# Designing a minibinder against a Myb/SANT-like domain-containing protein from Armillaria

Target sequence: MYSLPFRLRCSLIRAPRGIWPRSTSHNPSLLKSTLIIQGPGISSRAGSPNWQTELMTKYPSLFTDSEMQRWGLECGRGWEGLIRQICDELKGKNVAFTQIKEKFGKLRIYVGKADHETRRYLEEMEEKSGKVCEKCGRTGDLAVSNGWLFATCEECAKEGGREFRWLEDVQKEQSLKETNEHRA
Starting binder sequence: QPRRMTDATFDIILLLARERMELMRGWSLEEKERAVRDMRRYDDYDEMNPRQQRRIEAAFAAWLSQ

The predicted pose of the binder on its target:
Amino acid sequence: MYSLPFRLRCSLIRAPRGIWPRSTSHNPSLLKSTLIIQGPGISSRAGSPNWQTELMTKYPSLFTDSEMQRWGLECGRGWEGLIRQICDELKGKNVAFTQIKEKFGKLRIYVGKADHETRRYLEEMEEKSGKVCEKCGRTGDLAVSNGWLFATCEECAKEGGREFRWLEDVQKEQSLKETNEHRA
Amino acid sequence: QPRRMTDATFDIILLLARERMELMRGWSLEEKERAVRDMRRYDDYDEMNPRQQRRIEAAFAAWLSQ
Repeated sequence: MYSLPFRLRCSLIRAPRGIWPRSTSHNPSLLKSTLIIQGPGISSRAGSPNWQTELMTKYPSLFTDSEMQRWGLECGRGWEGLIRQICDELKGKNVAFTQIKEKFGKLRIYVGKADHETRRYLEEMEEKSGKVCEKCGRTGDLAVSNGWLFATCEECAKEGGREFRWLEDVQKEQSLKETNEHRA
Repeated sequence: QPRRMTDATFDIILLLARERMELMRGWSLEEKERAVRDMRRYDDYDEMNPRQQRRIEAAFAAWLSQ
């Protein structure tokens, strides 16, 4: 159970317990049926989703790490395109992934040894992922719901049936609050 | 290969943690203590510098004392 991706645990806990709210008026979790079926970390048994297996087979030199192979890509399929771009860029550069996951609504990519240029490229692609819907791959942005950050398009966020706010709006609200406190 | 958390990222993490703490306002002390342990694990506590750690620990302590 400790091996479950953070996002999948959050989805399961939208049921009654854990660190999630105990609100009695919440919708059924969109993650109960969607992320459990489509979540990359749920395949901790021998089989990975077909798109991940194909990708790791196409770029075998990047996926030599045993923990990377065991856990697979711990993110939604909407980032498949970005991950393929990264693999194409790194192919032939003597780099191997040690972990690829979603964290704070963005790709989080760990590598072994890599030069500064490679690390800067990966940081840029991690930032870019916050503007790509993790579920479907269309243009999106970072959203907040019940203390969780995720990259989504408006359609996928609404399909999930939960209230959300754009992170940018939340940050603007906090900035105005701080300004008003200084001026009050 | 250690990552170090920027102050901008830390501020977002603290904001999200406070939203979770508000949603869990009515939880028992035992449940809140478990939630704090989970938040440390999931919010990359080990990537925080000592000042960031002190700030989020102060928020946890204040919340647990309610």

Every structure and every outcome below comes from a computer model's prediction; no assay has measured any of this binding.

## 1. R20Y

Does R20Y hurt the binder's predicted binding?

Result: Yes, it is predicted to hurt binding, and by a large margin. R20 sits on helix 1 of the binder, where its side chain hydrogen-bonds to the backbone of the target's G147 and packs against that residue. With tyrosine there, the model no longer settles on a binding arrangement, so there are no new contacts to compare. A likely reason is that tyrosine lacks arginine's charge and long, flexible reach. The parent sequence stays as it was.

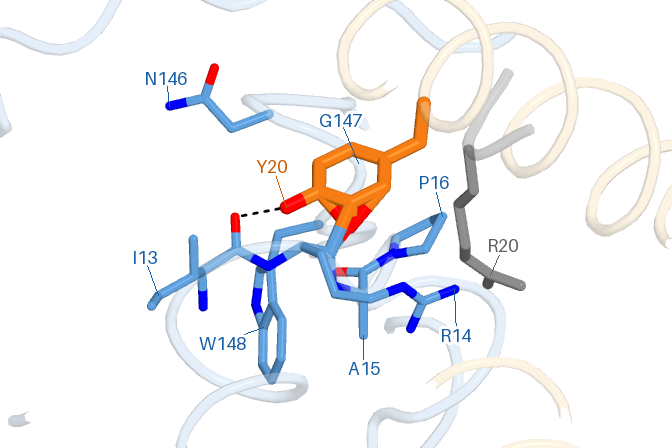
Close-up of R20Y, with the old side chain in gray, the new one in orange and target residues, including N146, G147 and W148, in blue. In every panel, a dashed line is a polar contact in that particular model; some don't hold up in repeat predictions, and the text doesn't count them.

## 2. L23R/W27F/R41Q/Y42E

Would you please tell me where the L23R/W27F/R41Q/Y42E variant is predicted to stand relative to the parent sequence in terms of binding the target?

Result: Far behind the reference, so it is dropped. On helix 1, L23 packs on the target's N146, while R23 makes only slight contact there. W27, in a loop, loses its packing on the target's W20, P21 and R22 when it becomes phenylalanine. On helix 2, Y42's backbone hydrogen bond to the target's K103 disappears with glutamate, and position 41 touches nothing before or after. The binder also shifts, and R20 loses its bond to G147. The lost contacts fit the result, but the four mutations cannot be separated.

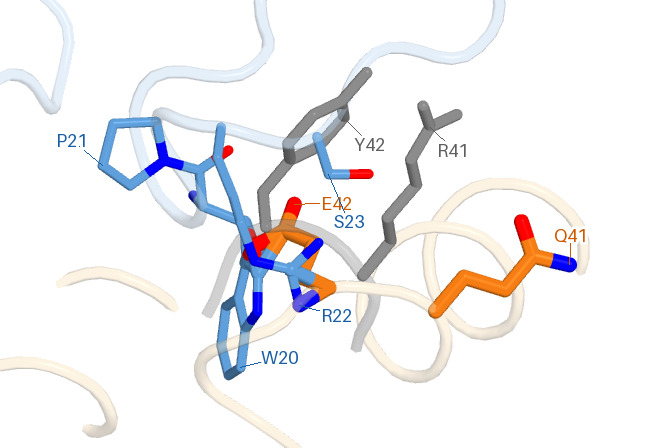
Close-up of Y42E and R41Q, with the old binder laid onto the new pose, near the target's W20, P21, R22 and S23.

## 3. E19M

Evaluate the effect of E19M on the predicted affinity of the binder for the target.

Result: Predicted affinity increases, and M19 joins the parent sequence. On helix 1, E19 packs on the target's G147 and forms a salt bridge with its R165. Methionine gives up that salt bridge but packs on both V144 and G147. The probable gain is nonpolar contact: an uncharged, flexible side chain suits V144 better than a carboxylate does.

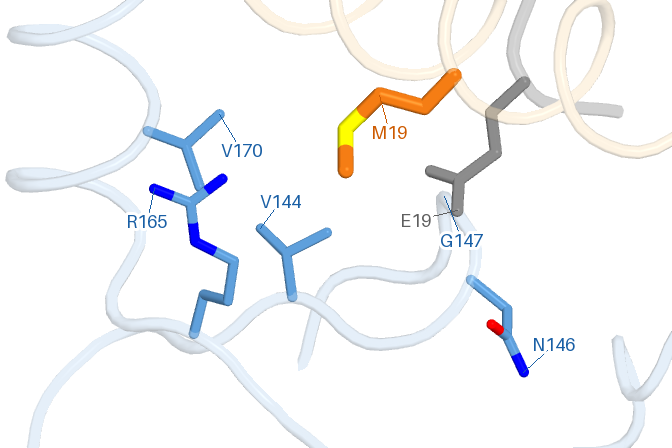
Close-up of E19M, with the target's V144, N146, G147, R165 and V170.

## 4. R3Y/I13V/R20I/G26D

Does R3Y/I13V/R20I/G26D undermine what the parent sequence is already predicted to do well against the target?

Result: Yes, it undermines it severely in the prediction, and the parent sequence is kept. Before the change, R3 in the N-terminal loop bonds to the backbone of the target's I109 and pairs with E126, I13 on helix 1 packs on F104, and R20 holds G147 while packing on W20. G26, in a loop, has no steady contact. Afterwards the model offers no dependable placement for the binder. R20I removes the side chain's ability to hydrogen-bond, a plausible contributor, but the set does not isolate it.

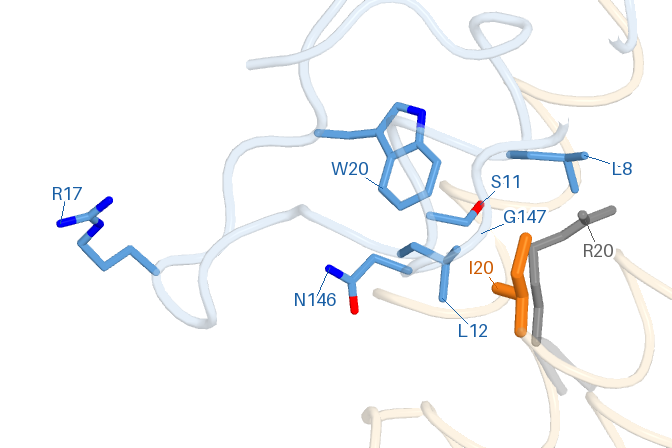
Close-up of R20I, with target residues including W20, N146 and G147.

## 5. W27G/D38A/N49T/F60Y

Does W27G/D38A/N49T/F60Y hurt the binder's predicted binding?

Result: No, predicted binding is essentially unchanged, and the parent sequence stands. W27 in its loop and D38 on helix 2 both pack on the target's W20. G27 touches nothing steadily, while A38 packs on the target's I13 instead. N49 and F60 are away from the target in both versions. The pose shifts, and the binder's M24 and E47 lose their contacts with W20 and R108. Apparently these contacts at the edge contribute little, or their loss is offset.

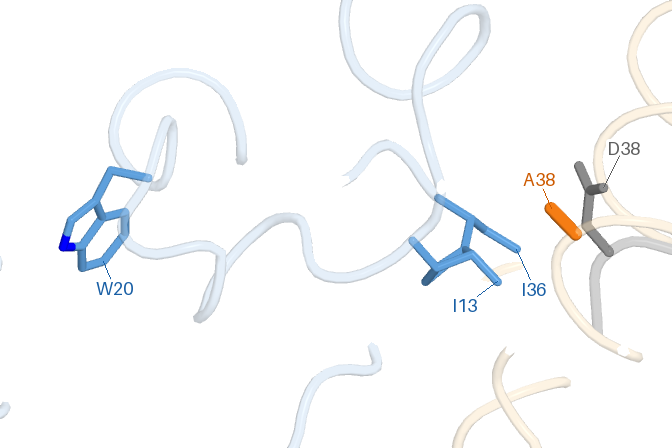
Close-up of D38A, with the target's I13, W20 and I36.

## 6. R34Q

Would you please tell me where the R34Q variant is predicted to stand relative to the parent sequence in terms of binding the target?

Result: Level with the reference, so nothing is carried forward. R34, on helix 2, has no steady contact with the target. Q34 packs on the target's S23 after a small shift in pose. One contact between two small-to-medium polar side chains probably adds too little to register.

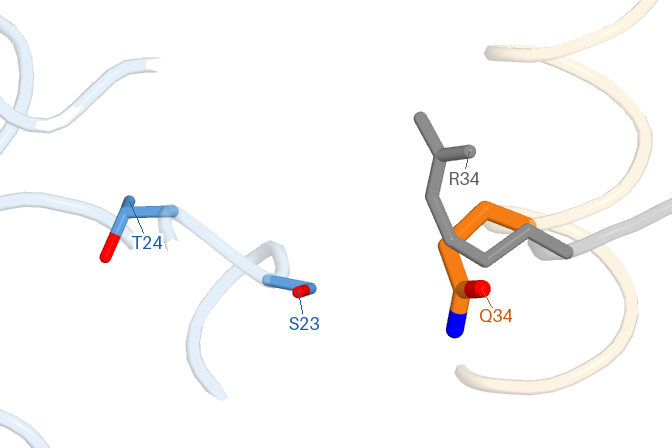
Close-up of R34Q, with the target's S23 and T24.

## 7. R41E

Evaluate the effect of R41E on the predicted affinity of the binder for the target.

Result: No discernible effect on predicted affinity; the parent sequence remains. This helix 2 position reverses its charge, yet neither arginine nor glutamate reaches the target steadily. The pose shifts and M24 loses its packing on the target's W20. With no partner nearby, the charge at position 41 seems to matter little.

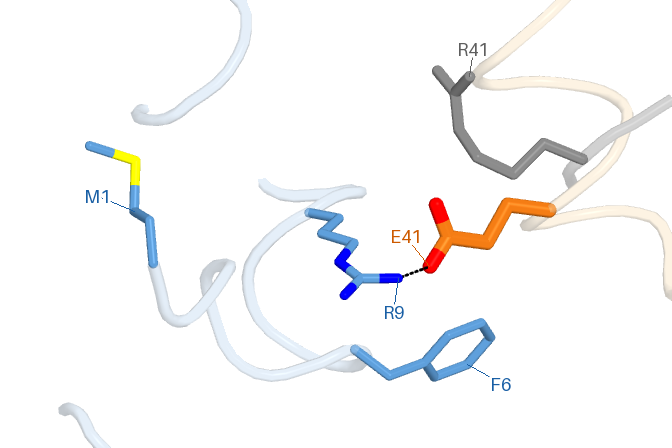
Close-up of R41E, with the target's M1, F6 and R9.

## 8. T9E/L23V/R41E/D43F

Does T9E/L23V/R41E/D43F undermine what the parent sequence is already predicted to do well against the target?

Result: No, it is predicted to build on it, and all four mutations enter the parent sequence. On helix 1, position 9 has no steady contact either way, and V23 keeps L23's packing on the target's N146. On helix 2, E41 now grazes K103, and F43 packs on F104, which D43 only brushed. In exchange, M24 loses W20, D44 loses its packing on F104, and E47 loses its salt bridge with R108. The new aromatic contact at F104 is the most visible gain, but the credit belongs to the set.

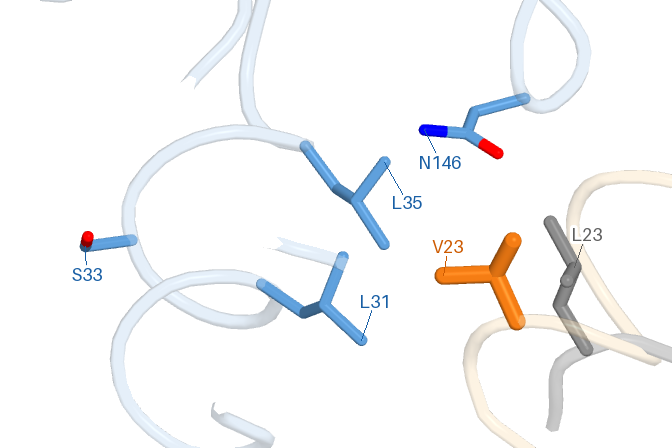
Close-up of L23V, with the target's L31, S33, L35 and N146.

## 9. W27L

Does W27L hurt the binder's predicted binding?

Result: No, predicted binding is essentially unchanged, and the parent sequence is retained. In the current pose W27 no longer has steady contact with the target, and neither does L27. Swapping one nonpolar side chain for another at a loop position that touches nothing would be expected to cost little.

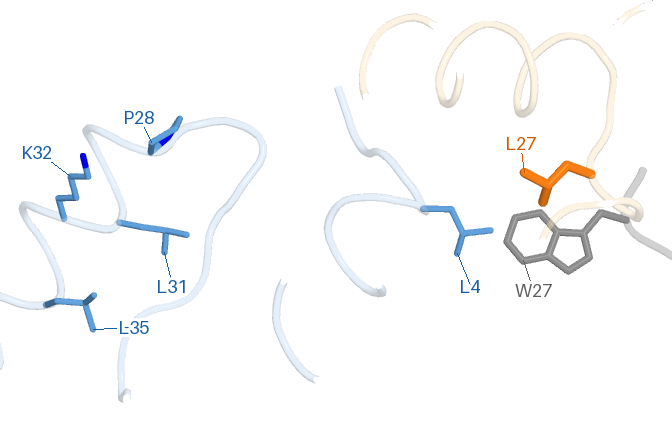
Close-up of W27L, with the target's L4, P28, L31, K32 and L35.

## 10. M19Q/V23F/E41D/Y42F

Would you please tell me where the M19Q/V23F/E41D/Y42F variant is predicted to stand relative to the parent sequence in terms of binding the target?

Result: Far behind the reference, and it is set aside. Yet many contacts survive. On helix 1, Q19 gives up V144 but hydrogen-bonds to the backbone of the target's G147, and F23 packs on P28 as well as N146. On helix 2, D41 still only grazes K103, while F42 keeps its backbone hydrogen bond to K103 and packs on F104 and W148. The contacts do not explain so large a drop.

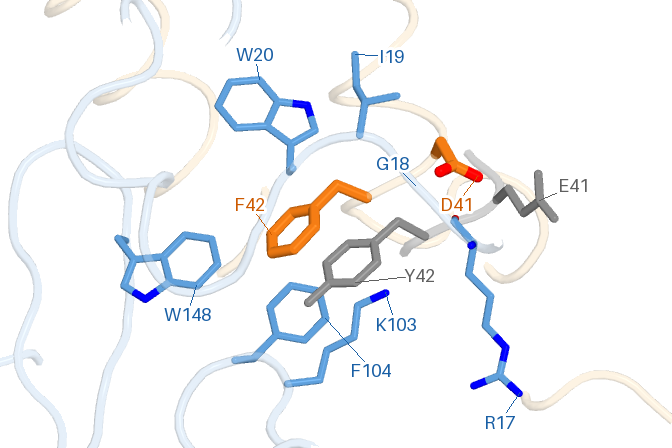
Close-up of Y42F and E41D, with target residues including W20, K103, F104 and W148.

## 11. I13F/W27Q/Y42F/F43L

Evaluate the effect of I13F/W27Q/Y42F/F43L on the predicted affinity of the binder for the target.

Result: Predicted affinity decreases sharply, and the parent sequence holds. Three of these positions meet the target's F104: I13 on helix 1, and Y42 and F43 on helix 2, with Y42 also contacting K103. W27 touches nothing. The model finds no reliable pose for the variant. Changing three neighbors around one aromatic residue may disturb the fit there, though no single mutation can be blamed.

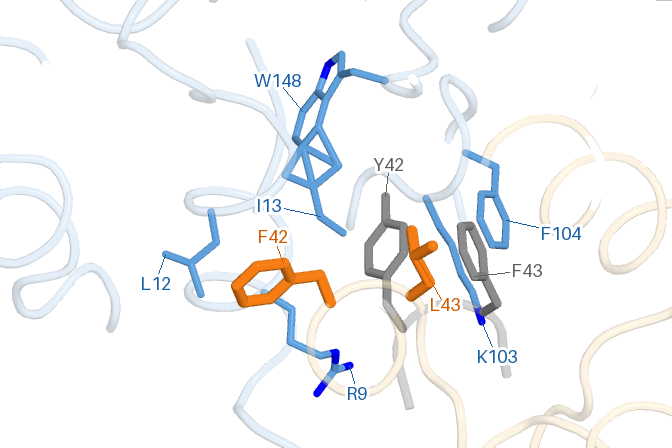
Close-up of Y42F and F43L, with target residues including I13, K103, F104 and W148.

## 12. R3S/I12R/R20T/Y42W

Does R3S/I12R/R20T/Y42W undermine what the parent sequence is already predicted to do well against the target?

Result: Yes, it is predicted to undermine it heavily, so it is discarded. R3 lies near the target's R108, a like charge, and serine would remove that clash. But I12 packs on L167, R20 holds the backbone of G147 and packs on W148, and Y42 contacts K103 and F104. The variant gets no trustworthy pose. I12R sets a charge against a nonpolar leucine and R20T shortens a hydrogen-bonding side chain; either could contribute.

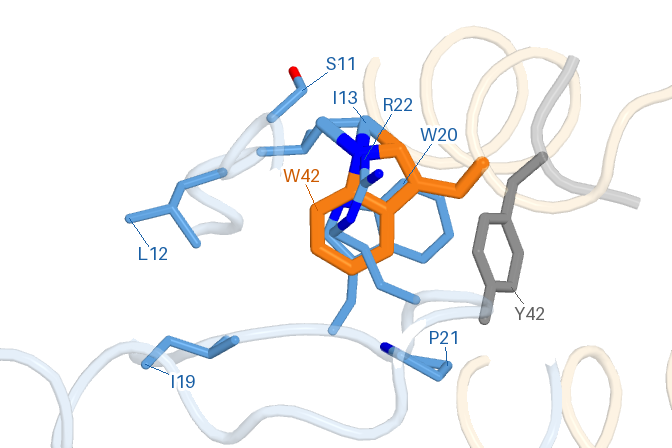
Close-up of Y42W, with target residues including I13, W20, P21 and R22.

## 13. L16Y

Does L16Y hurt the binder's predicted binding?

Result: Yes, it is predicted to hurt binding greatly, and the parent sequence is unchanged. L16, on helix 1, packs on the target's G147 and L149. Y16 touches more: F104, W148 and L149, plus a hydrogen bond to the backbone of L149. But the pose shifts, R20 loses its bond to G147 and its packing on W148, and V23 loses N146. The bulkier ring seems to gain its own contacts at its neighbors' expense.

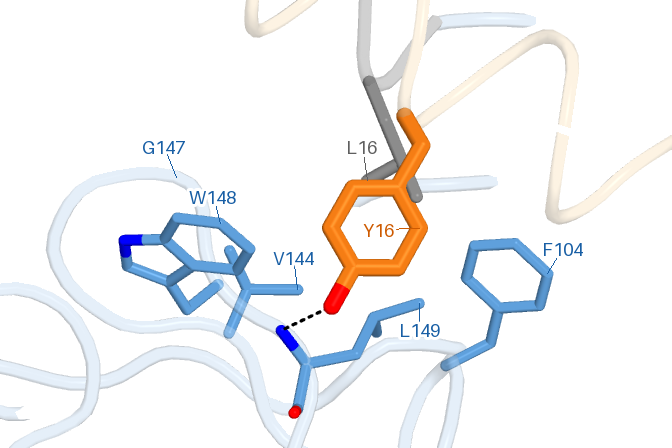
Close-up of L16Y, with the target's F104, V144, G147, W148 and L149.

## 14. M19E/V23Q/W27L/F43D

Would you please tell me where the M19E/V23Q/W27L/F43D variant is predicted to stand relative to the parent sequence in terms of binding the target?

Result: Far behind the reference, and it goes no further. E19 pairs with the target's R165 but sits near the like charge of E173, and loses V144 and G147. Q23 lets go of N146, and D43 trades F104 for a faint touch on C10. Position 27 is idle in both. The binder adopts a different pose, perhaps because three contacting positions become more polar together.

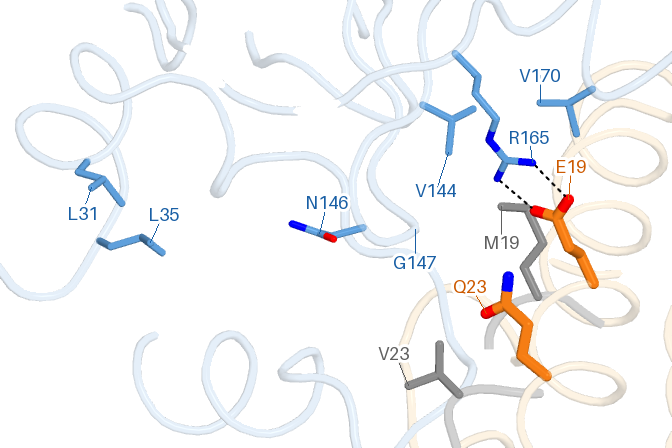
Close-up of M19E and V23Q, with target residues including V144, N146, G147 and R165.

## 15. P2G

Evaluate the effect of P2G on the predicted affinity of the binder for the target.

Result: No discernible effect on predicted affinity, and the parent sequence stays. Position 2, in the N-terminal loop, has no steady target contact with either residue. The pose moves somewhat, but a site this far from the target offers little to win or lose.

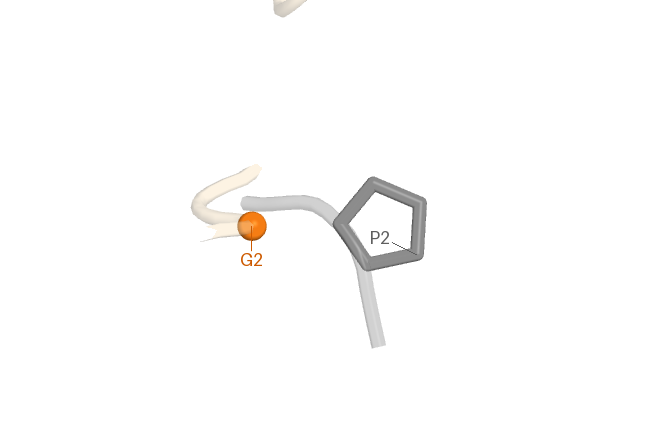
Close-up of P2G, where no target residue is close enough to be drawn.

## 16. E9Q/E30A/F43D/S65A

Does E9Q/E30A/F43D/S65A undermine what the parent sequence is already predicted to do well against the target?

Result: No, it is predicted to keep pace, without replacing the parent sequence. Positions 9, 30 and 65, on the binder's three helices, have no steady contact before or after. F43 does pack on the target's F104, and D43 merely brushes it. Y42 also loses its packing on K103, while R3 gains Y110. The aromatic contact at position 43 therefore looks helpful at most, not essential, unless another change compensates.

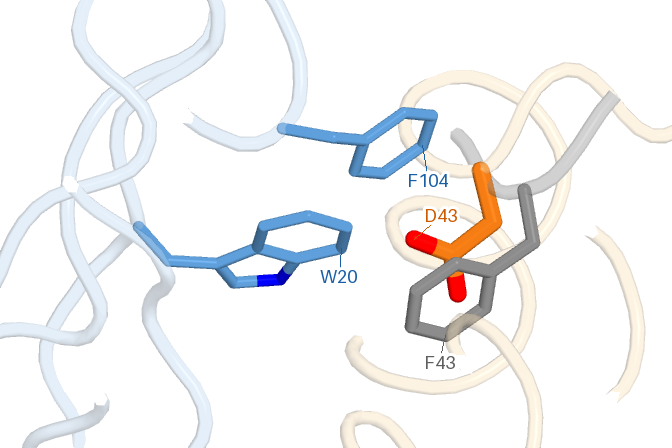
Close-up of F43D, with the target's W20 and F104.

## 17. L15M/E31R/E41Y/F43K

Does L15M/E31R/E41Y/F43K hurt the binder's predicted binding?

Result: Yes, it is predicted to hurt binding badly, and the parent sequence is kept. On helix 1, M15 still packs on the target's V170 and adds Q171 and Q174. On helix 2, E31 loses its salt bridge with K32 on becoming arginine, Y41 grazes G147 instead of K103, and K43 leaves F104 for faint touches on W20 and W148. The pose is different. Replacing E31 with a positive charge opposite K32 is a reasonable suspect, but not an isolated one.

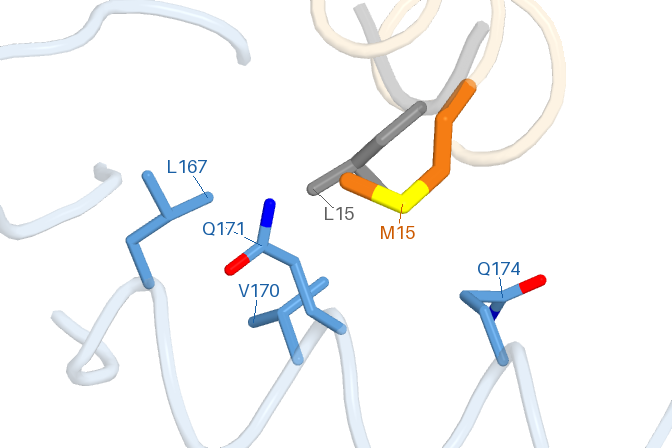
Close-up of L15M, with the target's L167, V170, Q171 and Q174.

## The best design

The best predicted design carries E19M together with T9E/L23V/R41E/D43F.

Final binder sequence: QPRRMTDAEFDIILLLARMRMEVMRGWSLEEKERAVRDMREYFDYDEMNPRQQRRIEAAFAAWLSQ

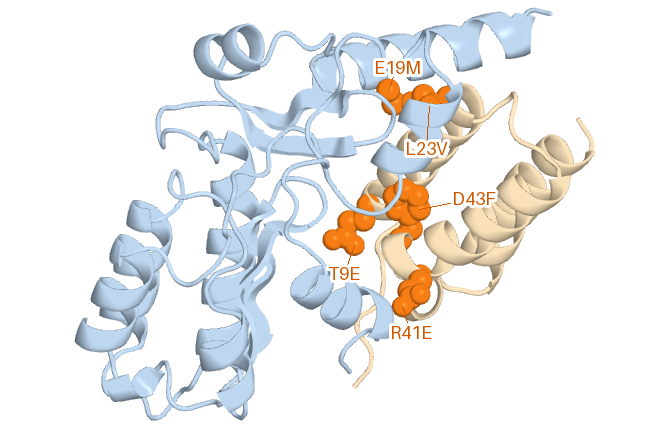
The whole final complex, with the target in pale blue, the binder in pale orange and the side chains that differ from the start as orange spheres.

## What this target wants from a binder

The predictions favor a mostly nonpolar helix 1 with one well-placed arginine. R20 is the clearest requirement: tyrosine alone fails there, and isoleucine and threonine appear only in failing sets. Its side chain should reach the backbone of the target's G147. Position 16 favors leucine, since tyrosine alone costs a great deal despite its extra contacts. Position 19 favors methionine over glutamate, packing on V144 and G147.

I12, I13 and L15 supply nonpolar contacts to L167, F104 and V170. Replacements there were seen only in losing sets, so keeping them is prudent rather than proven. Position 23 accepts leucine or valine against N146; arginine, glutamine and phenylalanine all came with losses, in company.

On helix 2, keep Y42, whose backbone bonds to K103; glutamate, phenylalanine and tryptophan each sat in a failing set. F43 suits F104 but seems dispensable. Negative charges fit the target's lysines and arginines: E31 pairs with K32, and D44, never varied, pairs with K103 and R108.

Positions 2, 27, 34 and 41 tolerate single changes and are poor places to look for gains. Above all, avoid placing charge against the nonpolar patches, and avoid bulk that gains its own contacts while displacing its neighbors.